# Mutating a minibinder against a Clostridiaceae DUF5659 protein

The site on this target, a DUF5659 domain-containing protein from Clostridiaceae, posed a mixed chemical problem. A β-strand offered backbone hydrogen bonds, its side chains mingled nonpolar and acidic groups, and the following loop carried both charges. A binder had to cover this surface while compensating for the water it displaced from polar groups.

Target sequence: MYGDFDSPVIKNFKNLYDEGYRCILYEVDKRDNLFTVHLKNFQNEDTRMFKCNPDEGAVLQNYIDRLS

Starting binder, 86 residues: SLKIVLDFPEVNIWVVIDFDDERVRIELPGGEMNFDYKLTSQEKLKERLMILLMDNGYSFESSEEIAKMVLKIVKEVIKEVEKENQ

Backbone model:
Amino acid sequence: MYGDFDSPVIKNFKNLYDEGYRCILYEVDKRDNLFTVHLKNFQNEDTRMFKCNPDEGAVLQNYIDRLS
Amino acid sequence: SLKIVLDFPEVNIWVVIDFDDERVRIELPGGEMNFDYKLTSQEKLKERLMILLMDNGYSFESSEEIAKMVLKIVKEVIKEVEKENQ
């Protein structure tokens, strides 16, 4: 819950999820711990990709795993 | 919950297939990728895995051959498990 208030990235992810986007893939680069998230909206085939820092990535990863 | 682990020690790749969540995690020393195996195209998966492999020092040609081999095996395992559950 508190991670959602503290991270605009998580708020943006939730908005995209509500619009029909699903996380098809995420990547972790262990050299800098940056997360890259790939989303696709299967109704209109639109795709989004964004990067986030390790703290945001950890929160997002847990959120994605819970949605699965 | 059913998970299958695949180990590719000669190329330092570790794979976990989670059939409950329908996701695959592929781990390399320099990074990992986690994908929905029903939603993500094989072409995109090969491209992204090749990037991880090249970041680990493999040539383009080796990265392509390794990525194709790993993803083929993962796909075959998923197909076989889903066939047994039909």
């Amino acid at each position: 819950m508190y991670g959602d208030f503290d991270s605009p990235v998580i708020k943006n992810f939730k908005n995209l999820y509500d619009e029909g986007y699903r996380c098809i893939l995420y990547e972790v680069d262990k050299r800098d711990n940056l997360f890259t998230v790939h989303l696709k909206n299967f109704q209109n085939e639109d795709t989004r990709m964004f990067k986030c820092n390790p703290d945001e990535g950890a929160v997002l990863q847990n959120y994605i795993d819970r949605l699965s | 919950s059913l998970k299958i682990v695949l180990d590719f020690p000669e190329v330092n790749i570790w794979v976990v297939i989670d059939f409950d969540d329908e996701r695959v995690r592929i781990e390399l020393p320099g990074g990992e990728m986690n994908f929905d195996y029903k939603l993500t195209s094989q072409e995109k998966l090969k491209e992204r895995l090749m990037i991880l492999l090249m970041d680990n020092g493999y040539s383009f040609e080796s990265s392509e051959e390794i990525a194709k081999m790993v993803l083929k095996i993962v796909k075959e395992v998923i197909k076989e498990v889903e066939k047994e559950n039909q």

All structures were predicted, and every effect on binding was judged from those models rather than measured.

In the starting model, the binder's fourth strand paired with the target strand from I24 to V28, while its first helix met target side chains from I24 to R31. Each round mutated the working design, meaning the best variant up to that point.

## Round 1: T40Y

Against the target, the T40Y variant was predicted to perform worse than the starting design. T40, in a binder loop, had hydrogen-bonded to the backbone of target I24. Tyrosine yielded no reliable model of the complex, but its hydroxyl probably lay too far out to replace that bond. T40 stayed.

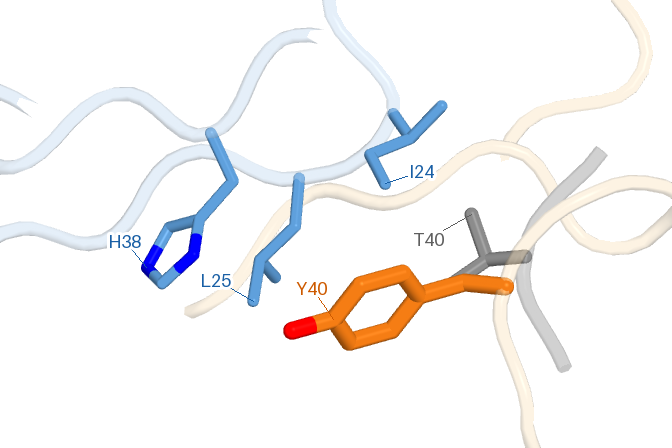
Binder T40Y beside target I24, L25 and H38, with the old side chain in gray, the new one in orange and target residues in blue. Only one of the repeated predictions is pictured each time, with dashes for its possible hydrogen bonds; only those that persist from model to model count as bonds in the text.

## Round 2: N34F

N34F appeared to impair predicted binding. On the pairing strand, binder N34 had packed against target Y26 and hydrogen-bonded to it, in addition to pairing with its backbone. The variant could not be placed with confidence. Phenylalanine has no polar side-chain group, so a lost hydrogen bond was a plausible cost. N34 was kept.

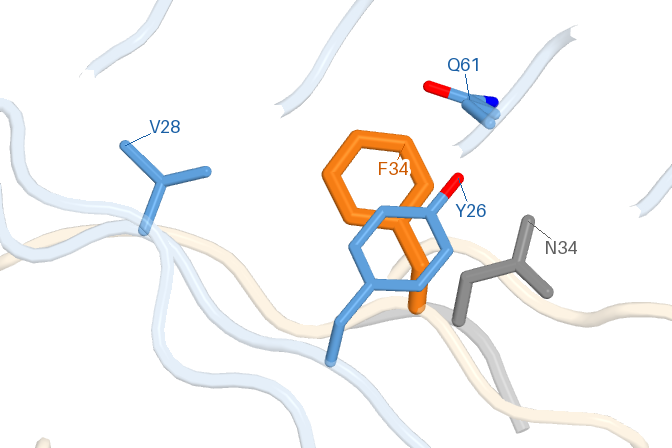
Binder N34F with target Y26, V28 and Q61.

## Round 3: R48D

In the presence of R48D, modelled binding appeared sharply diminished. From the binder helix, R48 had lain against target L25 and E27 and formed a salt bridge with the latter. No dependable pose emerged for aspartate, which presumably gave up arginine's reach while bringing negative charge toward E27. The mutation was dropped.

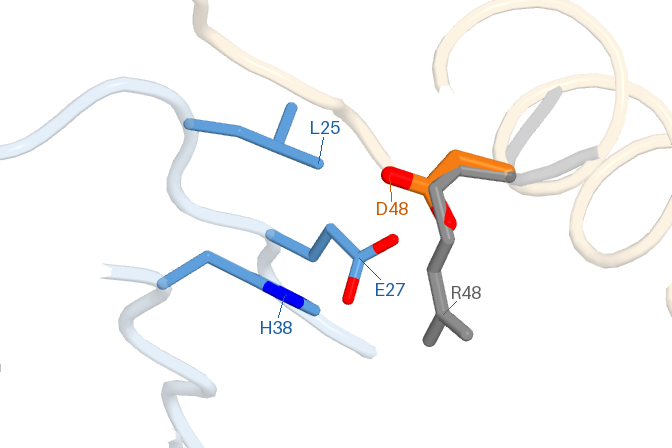
Binder R48D, overlaid on the working design's pose, with target L25, E27 and H38.

## Round 4: F35Y + D36P + D55F

Logged F35Y + D36P + D55F. Predicted affinity for the target: much worse. On the binder strand, F35 had contacted target L25 and D36 had paired with the backbone of target I24. Helical D55 had formed a salt bridge with target R31, though close to the like charge of target D29.

The variant's placement was uncertain, and it was discarded. Proline lacks a backbone NH and often disrupts strand pairing, which made D36P a suspect, but its effect was not isolated.

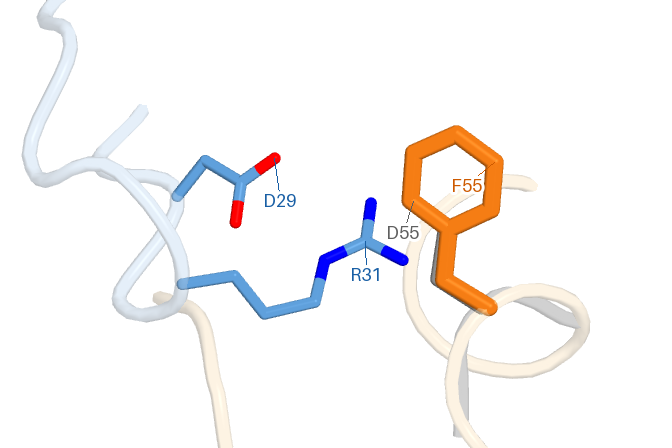
Binder D55F, overlaid on the working design's pose, with target D29 and R31.

## Round 5: N34L

Once N34L was made, the computed interaction was undermined. Leucine is close to asparagine in size, but its side chain could not hydrogen-bond to target Y26. There was no trustworthy complex to inspect; together with N34F, the result suggested that nonpolar contact alone was insufficient here. N34 remained.

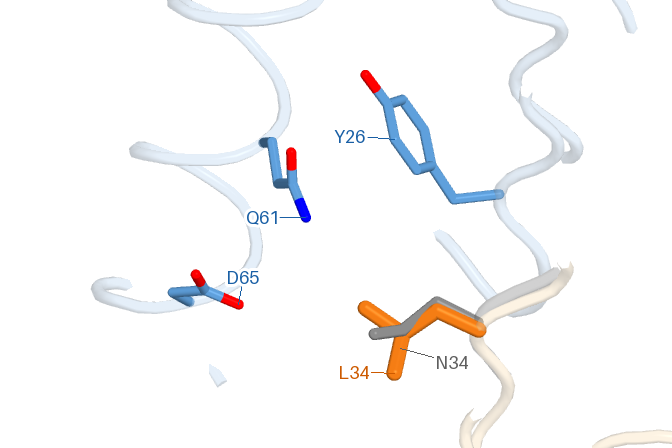
Binder N34L with target Y26, Q61 and D65.

## Round 6: G31D

The G31D variant was predicted to perform far worse against the target than the working design. Binder G31, at the start of the pairing strand, had only grazed target V28 and K30, and the variant had no reliable pose, so contacts did not explain the loss. Glycine may have allowed a backbone shape or close approach that a side chain hindered, and it was retained.

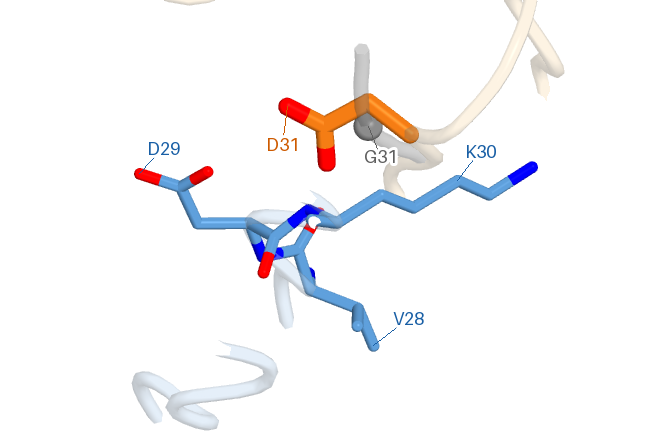
Binder G31D, overlaid on the working design's pose, with target V28, D29 and K30.

## Round 7: G31E

G31E appeared to impair modelled binding severely. Again the binder could not be confidently positioned, so a longer acid offered no rescue. Both results fitted a need for glycine's small size or flexibility, but also repulsion from target D29. With only acids tested, these explanations could not be separated. G31 stayed.

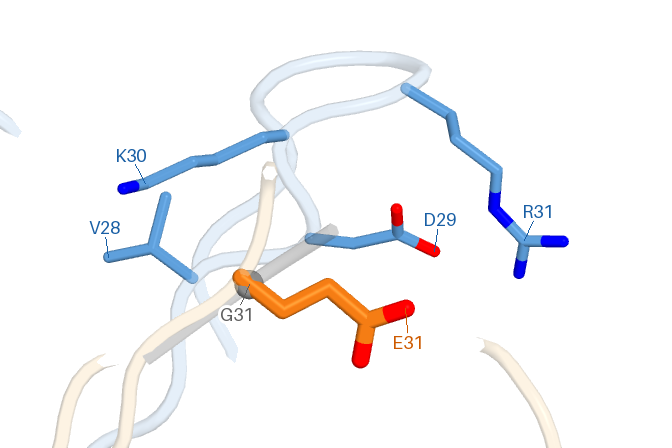
Binder G31E, overlaid on the working design's pose, with target V28, D29, K30 and R31.

## Round 8: E32D

With E32D present, predicted binding appeared essentially unaffected. This binder strand position kept its backbone hydrogen bond to target V28, but the shorter acid exchanged packing against V28 for a salt bridge with target K30. Elsewhere, binder D21 lost its contact with target S68. Gains and losses may have cancelled, and the working design kept E32.

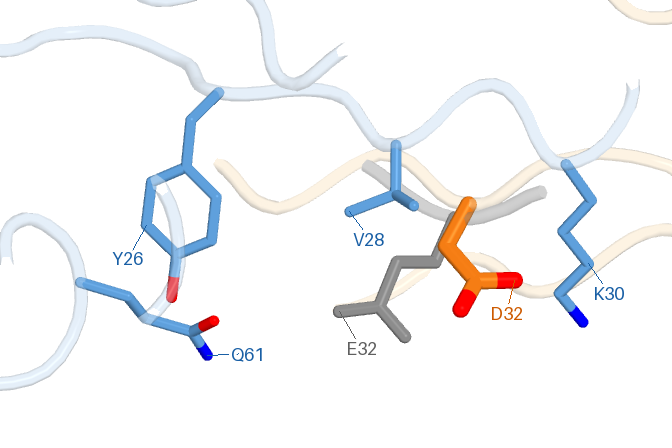
Binder E32D with target Y26, V28, K30 and Q61.

## Round 9: N34E

Logged N34E. Computed affinity for the target: greatly worsened. No credible pose showed what became of the contacts with target Y26. Glutamate is polar, but its charged carboxylate cannot donate a hydrogen bond as asparagine's amide can, and it may have been costly to bury against the ring. It was not adopted.

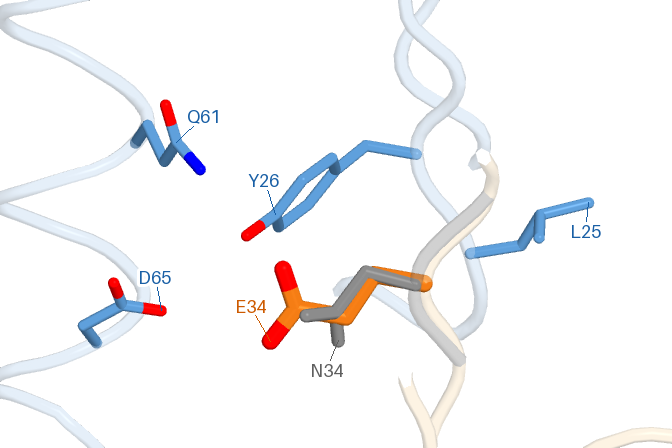
Binder N34E, overlaid on the working design's pose, with target L25, Y26, Q61 and D65.

## Round 10: R48K

Once R48K was made, the predicted interaction was badly undermined. Lysine preserved the positive charge facing target E27, yet gave no dependable complex. Charge alone therefore seemed insufficient. Arginine's longer reach and flat guanidinium group probably let it bridge to E27 while also covering target L25. R48 was retained.

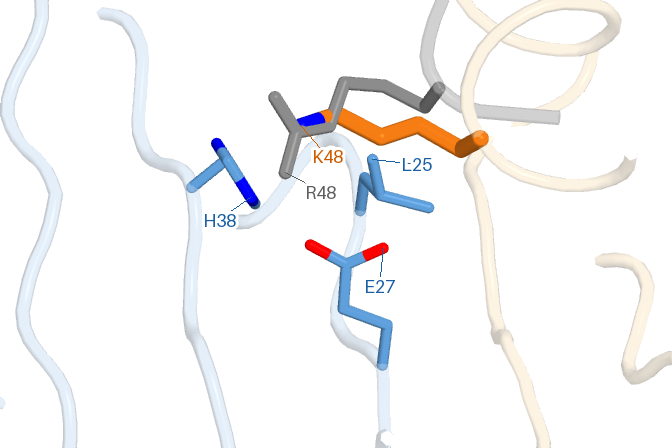
Binder R48K with target L25, E27 and H38.

## Round 11: D21K + F35Y + K44F

Against the target, D21K + F35Y + K44F was predicted to perform better than the working design. On the binder helix, K44 had contacted target I24 and H38; F44 kept both and added L25. Binder Y35 rested on L25 as phenylalanine had. In a binder loop, D21 had packed against target S68, whereas K21 only brushed D65 and S68.

An aromatic ring plausibly suited the nonpolar patch, and lysine may have suited the acidic D65, but no single mutation could be credited. All three entered the working design.

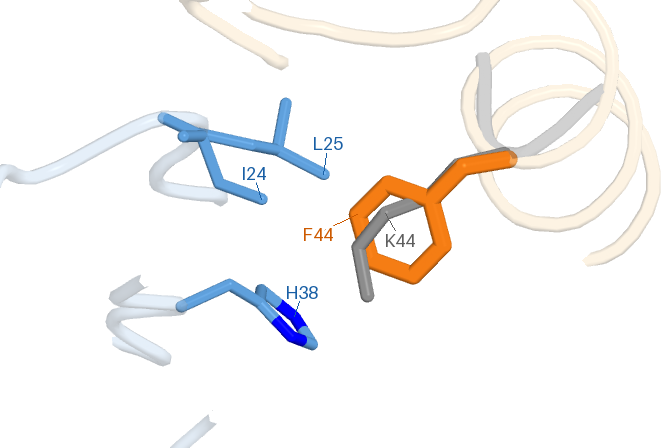
Binder K44F with target I24, L25 and H38.

## Round 12: Y35L + L39I + R48Y

Y35L + L39I + R48Y appeared to impair computed binding heavily. Binder Y35 had contacted target L25, and loop residue L39 had contacted target F42. Binder R48 had lain against target L25 and H38 while bridging to E27. The variant's binding mode was unresolved, and it was set aside. Losing arginine was a likely contributor, given the single mutations there, though the other changes could also have mattered.

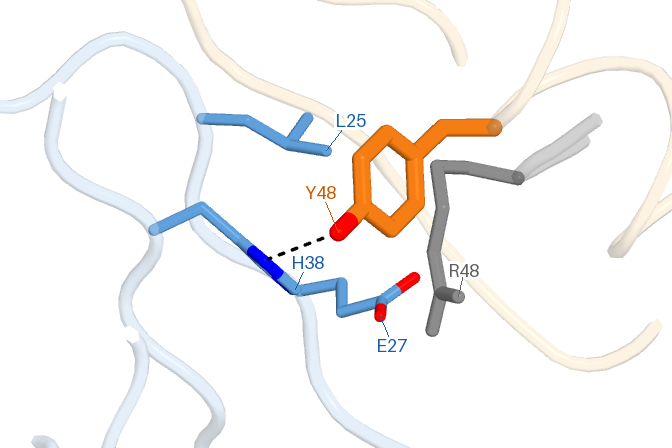
Binder R48Y with target L25, E27 and H38.

## Round 13: N34Y

In the presence of N34Y, modelled binding appeared about the same. Tyrosine kept the backbone pairing and packing with target Y26, and hydrogen-bonded to target Q61 in place of the additional bond to Y26. Binder R23 gained a salt bridge with target D65, while binder E32 lost its packing on target V28 and binder D36 its backbone bond to target I24.

Across the variants tried, position 34 seemed to favor a neutral side chain able to hydrogen-bond. With no net gain, N34 stayed.

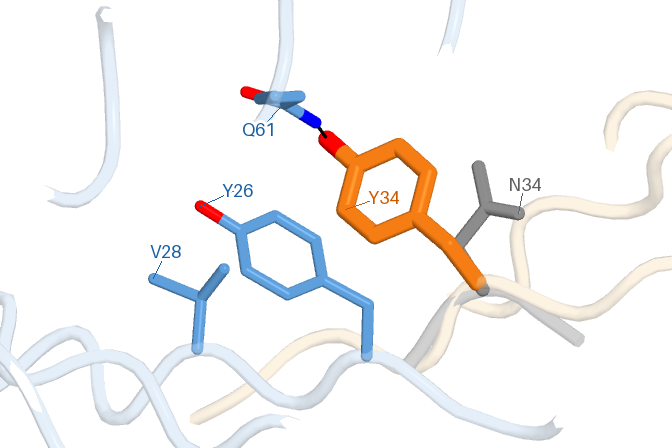
Binder N34Y with target Y26, V28 and Q61.

## Round 14: E32N + M33V + D36T

Logged E32N + M33V + D36T. Expected affinity for the target: much worse. Along the binder strand, N32 and T36 kept their backbone bonds to target V28 and I24, and V33 still touched target L25, but N32 no longer packed against V28.

Other losses lay at unmutated binder residues: the G30 backbone bond to target K30, the additional N34 hydrogen bond to target Y26, and T40 packing against target I24. New bonds from binder R23 to target D65 and the I64 backbone evidently did not compensate. The mutations may together have shifted the strand, and none was kept.

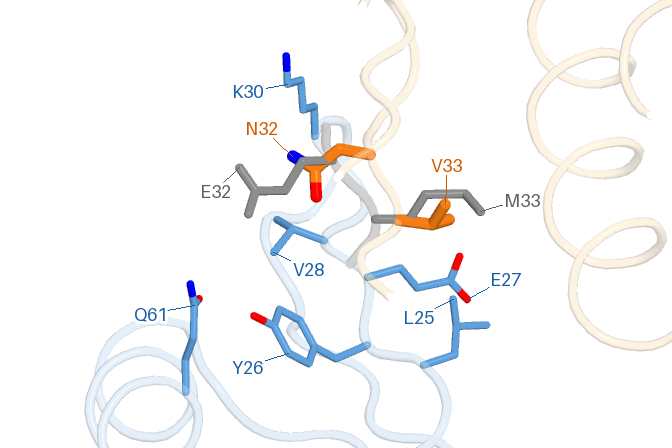
Binder E32N + M33V with target L25, Y26, E27, V28, K30 and Q61.

## Round 15: L39V

Once L39V was made, the predicted interaction was strengthened. Leucine in this binder loop had packed against target F42; valine reached both F42 and I24. On the binder helix, L52 and D55 gained contact with target D29, although binder E32 lost its packing against target V28. The smaller side chain may have let the binder settle closer. V39 was carried forward.

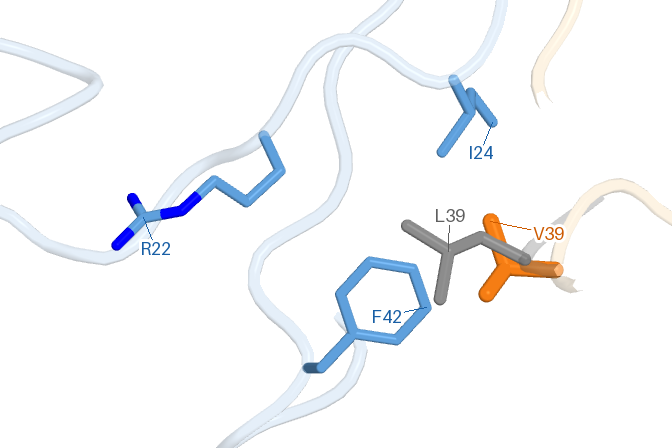
Binder L39V with target R22, I24 and F42.

## Round 16: D55K

Against the target, the D55K variant was predicted to outperform the working design. Binder D55 had bridged to target R31 while pressing against the like-charged D29. Lysine instead formed salt bridges with target D29 and D32, probably turning a repulsion into an attraction. Target R31 found a hydrogen-bond partner in binder N56, and binder E32 regained its packing against target V28. K55 was kept.

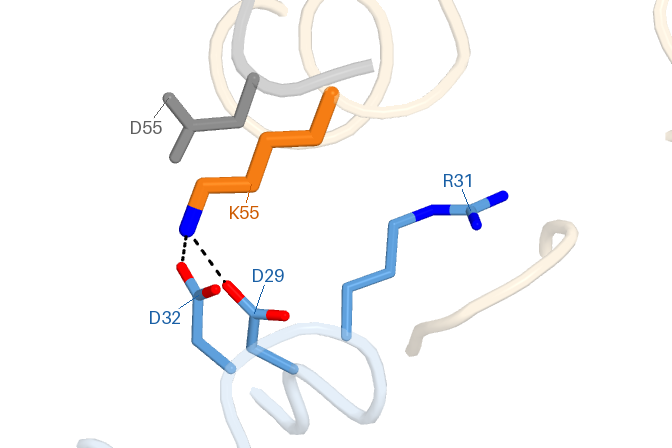
Binder D55K with target D29, R31 and D32.

## The combination D21K + F35Y + L39V + K44F + D55K

The best design overall carried these five mutations. Its predicted binding was far better than that of the start, and its interface was modelled with confidence.

Final sequence: SLKIVLDFPEVNIWVVIDFDKERVRIELPGGEMNYDYKVTSQEFLKERLMILLMKNGYSFESSEEIAKMVLKIVKEVIKEVEKENQ

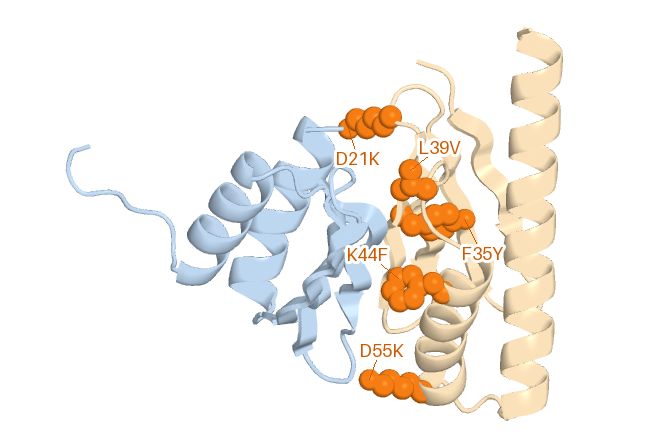
The final complex, with the target in pale blue, the binder in pale orange and side chains that differ from the start as orange spheres.

The predictions favored a binder whose backbone at positions 30, 32, 34 and 36 paired with target K30, V28, Y26 and I24. Along that stretch, they favored glycine at 31 and a neutral hydrogen-bonding side chain at 34, either asparagine or tyrosine, and accepted either acid at 32. In the following loop, compact V39 covered target I24 and F42, and T40 bonded to the I24 backbone.

Binder M33, Y35 and F44 supplied nonpolar surface around target L25, though their separate contributions were untested. On the helix, the models favored arginine at 48 facing target E27, and lysine at 55 facing target D29 and D32. They disfavored acids at 31, nonpolar or acidic side chains at 34, tyrosine at 40 and every replacement tried for R48, even lysine. Proline in the pairing strand also looked best avoided, although it was tested only in combination.